# Fitting a minibinder to a bacterial effector binding domain

The surface this minibinder covers is built from strands bearing aromatic and acidic side chains, flanked by helices and loops. It belongs to a bacterial transcription activator effector binding domain-containing protein from Bacillales. The binder, 74 residues long, meets it with two helices and a short tail.

Target sequence: MTFKMIKKEFKLVGLKGSGEYQNFGSEVPLLAKRLLSRSDEIDYQIESEIALFEPKKSDEHKTGNFFVGLIVRGKVNKIPAGMDYLETNNHYITTRGNIMELEKLHENLLNWGTVQGYKRDLDSYIIEIYHPVSEGEEVEIYLPIIA

Starting binder sequence: SKEEQAEINRKMQVLAAQMEDLENQFKVLFPQLKVAEEAGDPKAEELRAQIQGLREEYRDKRYQLVKLHAMLPQ

Predicted complex (target, then binder):
């Protein structure tokens, strides 16, 4: 488990969603399934599946934005109907590991960042990139920080 | 609340166990596919379809896991 800080740009095409955090259980998987069913419409070299989540700041923060998409390479000239193109470029703290340990990966990354003196940017998307591997899946986590 | 967070954690543990079952199936199928592809065996197409179905199920559970975590305050 390796932790680091990096400035990084992401370019993606996908579907935007918004709703109450308590309803993410149906809304996020549904949006992701819709993206999968339309992947043939994306004419660019697809690298990895990526998800962006607005951080929940407190129990009073009831609704949030999210985005499910595919990382793309090159110039994006044509975006399928109902999809969006998004570019992000921020400073992040990052780690990668087994997705079944998602909570521990987030907790350890956040604790490491605090020890290093980094401050979370709660106004920017949390980023997760999903990597199929031979026996399962790894997740790459990017938590935005104030630089 | 503590009760809401405990329920979220319980659901995440159930999903992790279901995903582990899928991983055990990958451990069986991927070596078979590799052998079939190297041999030009037509069974490779059947194995690819089977693995694709399991990958889709795994992806669905992954998003369920991720959304549960996203419900926790940052």
């Amino acid at each position: 488990m390796t932790f680091k800080m990096i400035k990084k740009e992401f370019k993606l095409v996908g579907l935007k969603g918004s709703g109450e955090y308590q309803n993410f259980g149906s809304e996020v998987p549904l949006l992701a399934k819709r993206l999968l069913s339309r992947s043939d419409e994306i004419d660019y070299q697809i690298e990895s599946e990526i998800a962006l989540f607005e951080p929940k700041k407190s129990d009073e923060h009831k609704t949030g934005n999210f985005f499910v998409g595919l990382i793309v390479r090159g110039k994006v000239n044509k975006i399928p109907a109902g999809m969006d193109y998004l570019e992000t470029n921020n400073h992040y703290i990052t780690t990668r590991g087994n997705i079944m340990e998602l909570e521990k990966l987030h907790e350890n990354l956040l604790n490491w960042g605090t020890v290093q003196g980094y401050k979370r940017d709660l106004d920017s998307y949390i980023i997760e990139i999903y990597h199929p591997v031979s026996e399962g899946e790894e997740v790459e986590i990017y938590l935005p920080i104030i630089a | 609340s503590k009760e809401e967070q405990a329920e979220i954690n319980r659901k995440m543990q159930v999903l992790a166990a279901q995903m582990e079952d899928l991983e055990n199936q990958f451990k069986v199928l991927f070596p078979q596919l590799k052998v079939a592809e190297e041999a030009g065996d037509p069974k490779a197409e059947e194995l690819r379809a089977q693995i694709q179905g399991l990958r889709e199920e795994y992806r669905d559970k992954r998003y369920q896991l991720v959304k549960l975590h996203a419900m926790l305050p940052q």

All structures and outcomes here are computed predictions, and none has been confirmed by experiment. Each variant is made from the current lead and compared with it, beginning with the starting binder.

## The target's strands and the adjoining loop

Glu23, in the binder's first helix, rests against target Met100, Glu135 and Gly136. Does E23D make the association less stable? No, predicted stability is about the same, and the current lead stays. Asp23 hydrogen bonds to the backbone of target Gly136 but puts its negative charge near Glu135, effects that may offset each other.

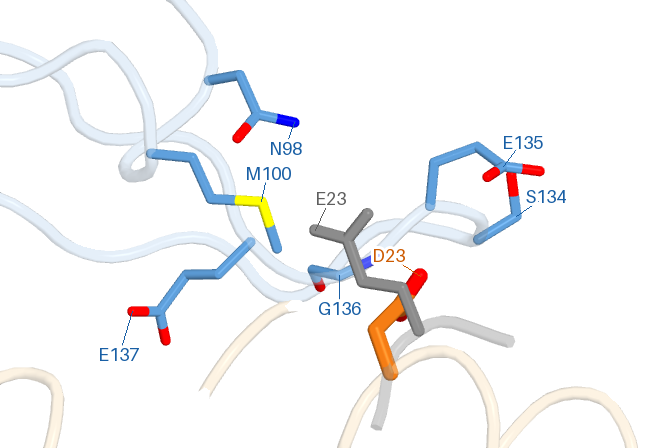
E23D near target Met100, Glu135 and Gly136, with the old side chain gray, the new one orange and target residues blue. The close-ups each come from a single predicted structure, whose polar contacts are dashed; the text follows the consensus of the predictions, so the two can differ.

Arg62, in the binder's second helix, forms salt bridges with target Glu49 and Glu137 and lies against Ile99 and Tyr130. Could R62E give the binder a tighter hold? No, the predicted hold is far looser, and the variant is dropped. Its position on the target is too uncertain for contacts to be described. A negative side chain between acidic residues would probably turn attraction into repulsion.

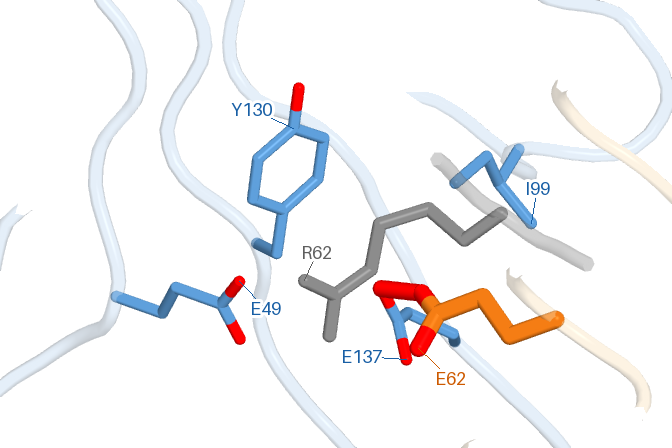
R62E among target Glu49, Ile99, Tyr130 and Glu137.

Back in the first helix, binder Phe30 leans on Ser134 in a target loop. Does F30N reduce the binder's affinity? No, predicted affinity increases, and this variant becomes the current lead. Asn30 hydrogen bonds to the backbone of Ser134, suggesting that a small polar group suits this loop better than an aromatic ring. Elsewhere, binder Asp60 gains a salt bridge with target Lys33.

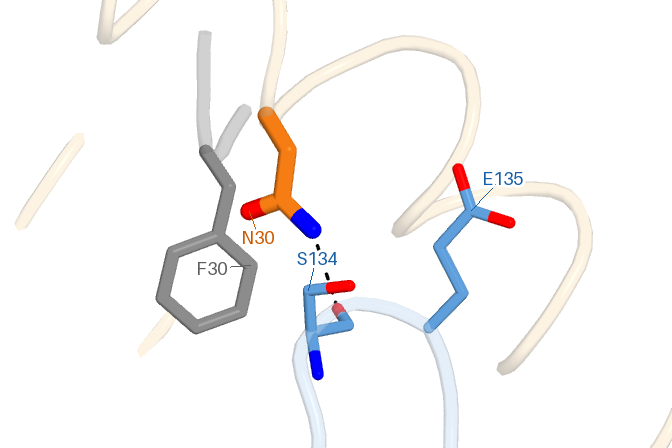
F30N beside target Ser134 and Glu135.

## Along the binder's two helices

Asn9, early in the binder's first helix, only grazes Glu103 on a target helix. Say we introduce N9R: gain, loss or no real change in binding? A predicted gain, so the current lead now carries N9R/F30N. Arg9 lies against Glu103 and forms a salt bridge with it, and its greater reach and positive charge are the likely benefit. Binder Met19 and Leu65 also pick up contact with target Ile99.

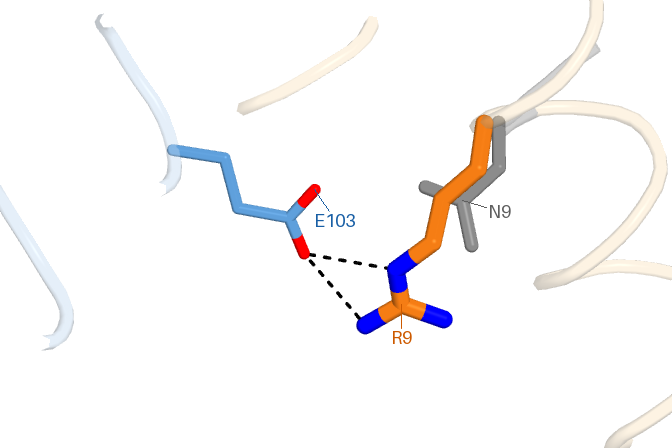
N9R beside target Glu103.

Binder Arg62 still pairs with target Glu49 and Glu137. Would you keep an R62N variant or drop it? Drop it, because predicted binding suffers greatly. Asn62 touches target Ile99 and hydrogen bonds to Glu137, but the salt bridges and the contact with Tyr130 are gone. Since asparagine is neutral, simply avoiding repulsion appears insufficient here.

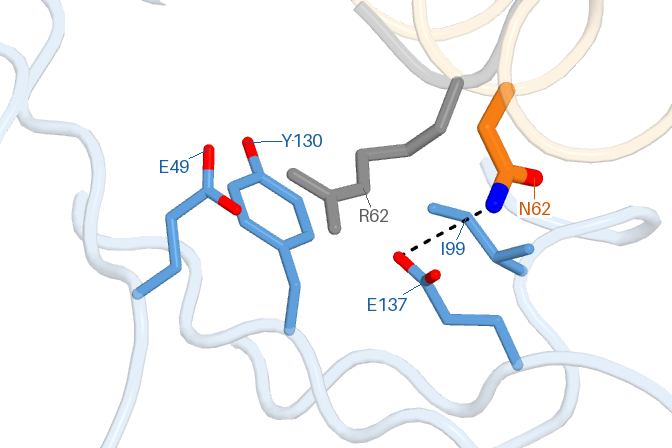
R62N with target Glu49, Ile99, Tyr130 and Glu137.

Phe26, in the binder's first helix, sits against target Glu135. Does F26M make the association less stable? No, computed stability hardly moves, and the current lead keeps phenylalanine. Met26 touches the same glutamate, while binder Asn30 switches its hydrogen bond from target Ser134 to Glu135. A flexible nonpolar chain seems to serve as well as the ring.

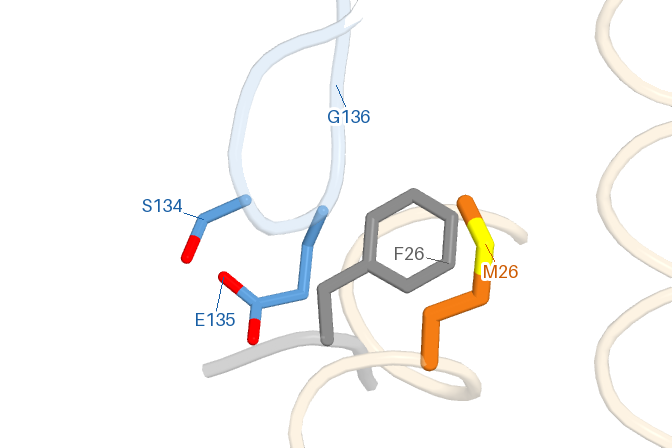
F26M next to target Ser134, Glu135 and Gly136.

## The target's aromatic patch

Near the end of the second helix, binder Ala70 meets target Phe24 and Phe53. Could A70L tighten the hold? No, the modelled hold stays similar, and alanine remains. Leu70 touches the same rings, but binder Lys67 loses contact with target Val28, and binder Ser1 and Pro73 lose theirs with target Asp59 and Ser58, respectively. Any benefit of a larger hydrophobic group may be spent in making room for it.

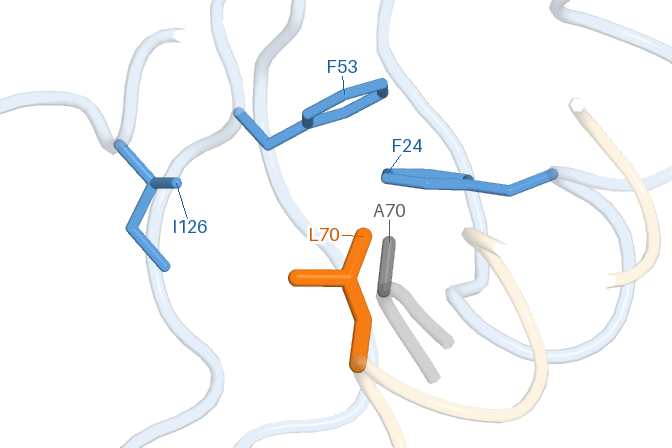
A70L with target Phe24, Phe53 and Ile126.

One helical turn earlier, binder Val66 nestles against target Phe53 and Tyr130. Does V66R reduce affinity? Yes, affinity is predicted to fall, and the replacement is set aside. Arg66 forms a salt bridge with target Glu128 and touches Phe53 and Leu102, but no longer Tyr130. Binder Ala70 also parts from target Phe53. The new ion pair probably does not repay the cost of fitting a long, charged group into largely hydrophobic surroundings.

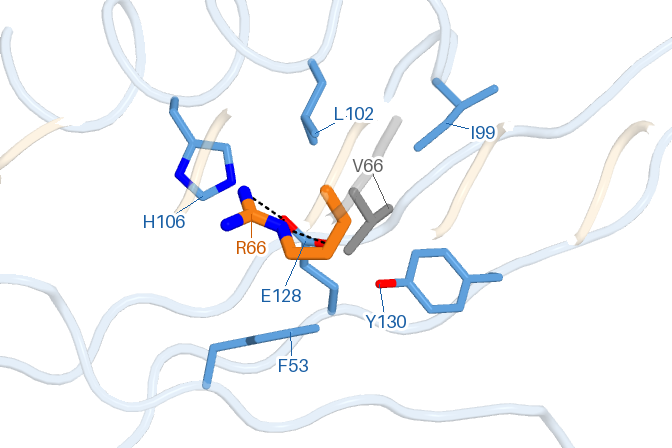
V66R among target Phe53, Leu102, Glu128 and Tyr130.

## The charged residues of the site

In the current lead, binder Arg9 is paired with target Glu103. Say we make R9A: gain, loss or no real change? A loss in predicted binding, so arginine stays. Ala9 has no consistent contact with the target. Together with the earlier comparison to asparagine, this supports the idea that reaching Glu103 is useful.

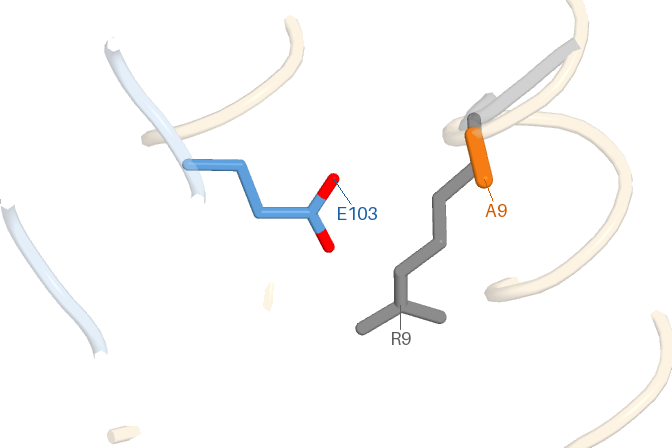
R9A beside target Glu103.

Leu72, in the binder's tail, only brushes target Lys56 and Glu103. Would you keep L72Q or drop it? Drop it, as computed binding suffers. Gln72 stays just as marginally in touch with those residues. Binder Ala70 loses contact with target Phe24 and binder Pro73 gains contact with target Lys56, but these shifts do not clearly explain the result.

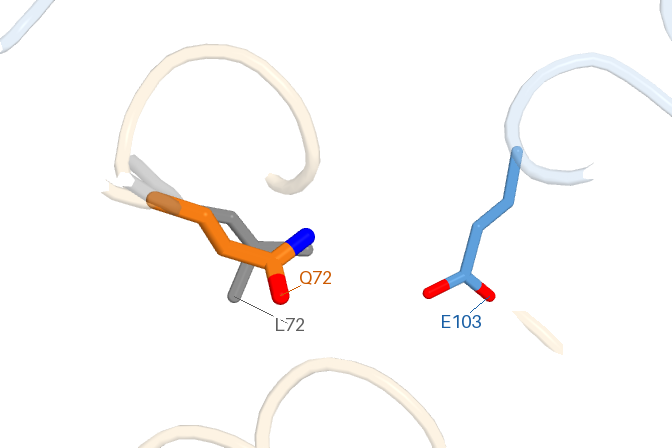
L72Q near target Glu103.

Gln5, near the start of the binder's first helix, hydrogen bonds to Asp59 in a target loop. Does Q5R make the association less stable? No, predicted stability is much the same, and glutamine is retained. Arg5 makes a salt bridge with Asp59, while binder Ala70 loses touch with target Phe24. Where a polar contact already exists, an ion pair may add little.

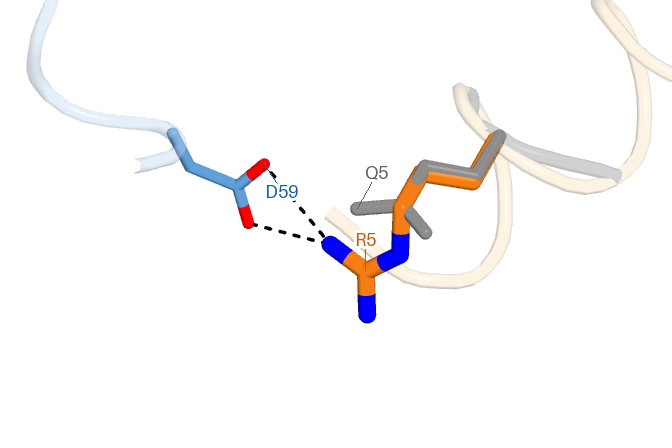
Q5R beside target Asp59.

Asp60, in the binder's second helix, has a salt bridge with target Lys33. Could D60E give a tighter hold? No, the expected hold stays similar, leaving the current lead unchanged. Glu60 makes no lasting contact with the target, which suggests that the bridge to Lys33 contributes little.

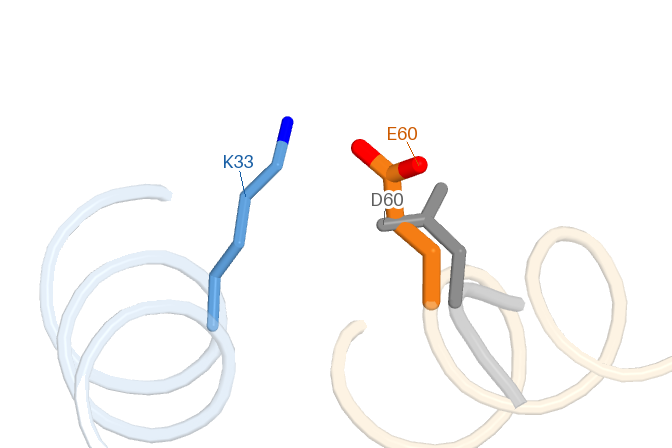
D60E beside target Lys33.

Consider binder Arg62 again, bridging target Glu49 and Glu137 alongside Ile99 and Tyr130. Does R62H reduce affinity? Yes, predicted affinity falls sharply, and arginine is kept. His62 touches target Ile99, Tyr130 and Glu137 and hydrogen bonds to Glu137, yet forms no salt bridge. Histidine is shorter and mostly uncharged at neutral pH. Like glutamate and asparagine, it lacks the combination of reach and positive charge that this position appears to need.

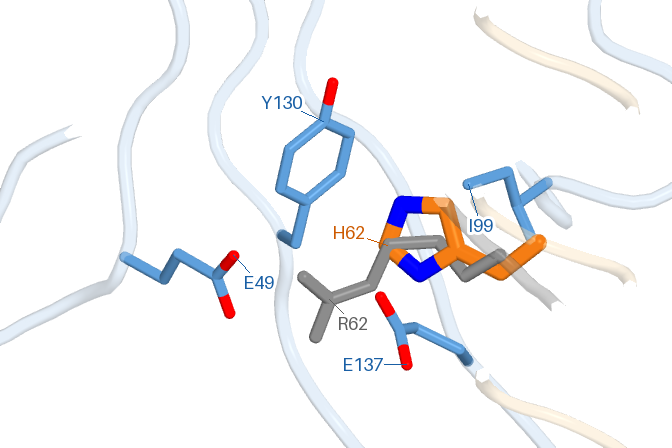
R62H among target Glu49, Ile99, Tyr130 and Glu137.

## The binder's tail and the helix leading into it

Binder Gln74 touches target Pro55 and Ile126, and its backbone hydrogen bonds to that of target Lys56. Say we introduce Q74L: gain, loss or no real change? No real change in predicted binding, so glutamine stays. Leu74 rests on target Leu122 instead and preserves the backbone hydrogen bond, which may matter more than the choice of side chain.

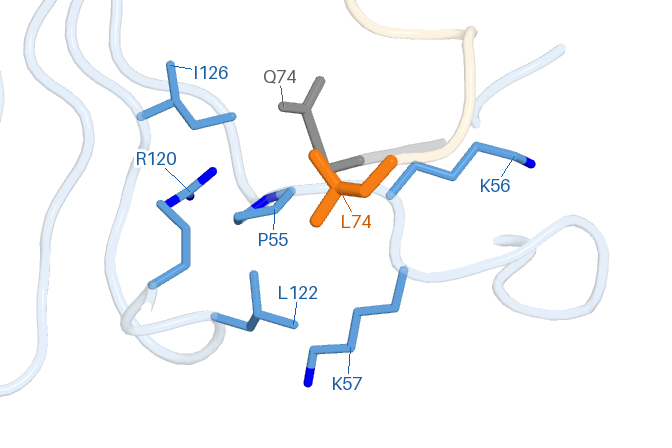
Q74L near target Pro55, Lys56, Leu122 and Ile126.

Lys67, in the binder's second helix, lies across a target helix at Phe24, Gly25, Val28 and Pro29. Would you keep K67G or drop it? Keep it: predicted binding improves, and this variant becomes the current lead. Gly67 itself makes only faint contact, but binder Gln64 now reaches target Pro29, and binder Leu68 reaches target Gly25. Binder Glu20 and Leu65 give up contacts with target Met100 and Ile99, respectively. Glycine usually costs a helix some stability, but here removing the side chain may let the binder and target helices settle closer together.

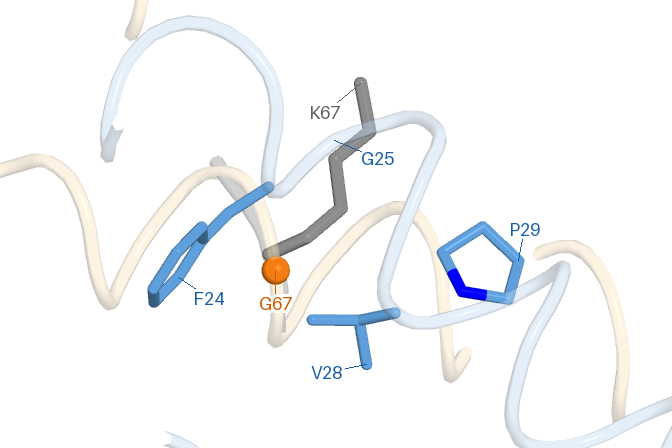
K67G facing target Phe24, Gly25, Val28 and Pro29.

In this current lead, binder Gln74 contacts target Pro55, Leu122 and Ile126, with its backbone still bonded to Lys56. Does Q74V make the association less stable? No, modelled stability is about the same, and the replacement is not carried forward. Val74 keeps all those contacts except Ile126, while binder Met71 loses its backbone hydrogen bond to target Lys56. The terminal side chain again appears interchangeable.

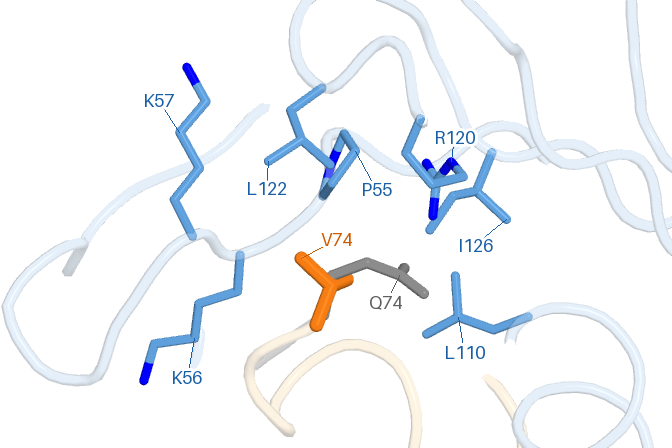
Q74V near target Pro55, Lys56, Leu122 and Ile126.

## The whole interface

The best design overall carries N9R/F30N/K67G. It is predicted to bind far better than the starting binder, and its interface is modelled with confidence.

Final binder sequence: SKEEQAEIRRKMQVLAAQMEDLENQFKVLNPQLKVAEEAGDPKAEELRAQIQGLREEYRDKRYQLVGLHAMLPQ

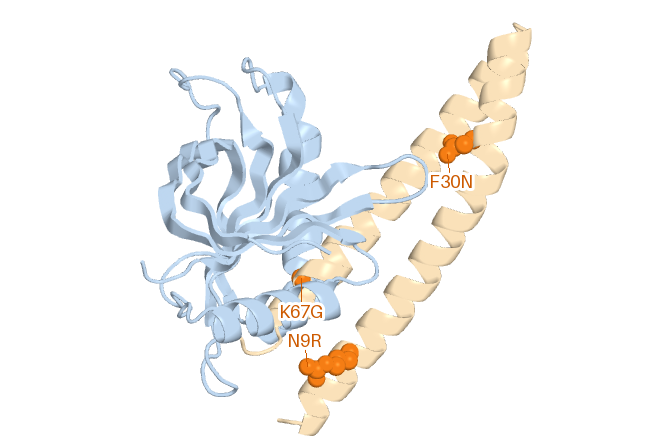
The whole final complex, with the target pale blue, the binder pale orange and the replacements N9R/F30N/K67G marked by orange spheres.

Above all, the predictions favor arginine at binder position 62, reaching target Glu49 and Glu137. Binder Arg59 and Tyr63 also engage Glu49, although no variant tests their importance. Along the first helix, the predictions favor a long, positive side chain at position 9 for target Glu103 and a small hydrogen-bonding one at position 30 for the backbone of target Ser134.

Over the target's aromatic patch, they favor compact, nonpolar valine at binder position 66, with alanine sufficient at 70. Glycine is preferred to lysine at 67, where the binder passes target Gly25. Binder positions 5, 23, 26, 60 and 74 tolerate the replacements tried without a clear gain.

The predictions argue against acidic or shorter neutral residues at binder position 62, alanine at 9, glutamine at 72 and arginine at 66, even though that arginine finds a partner of opposite charge.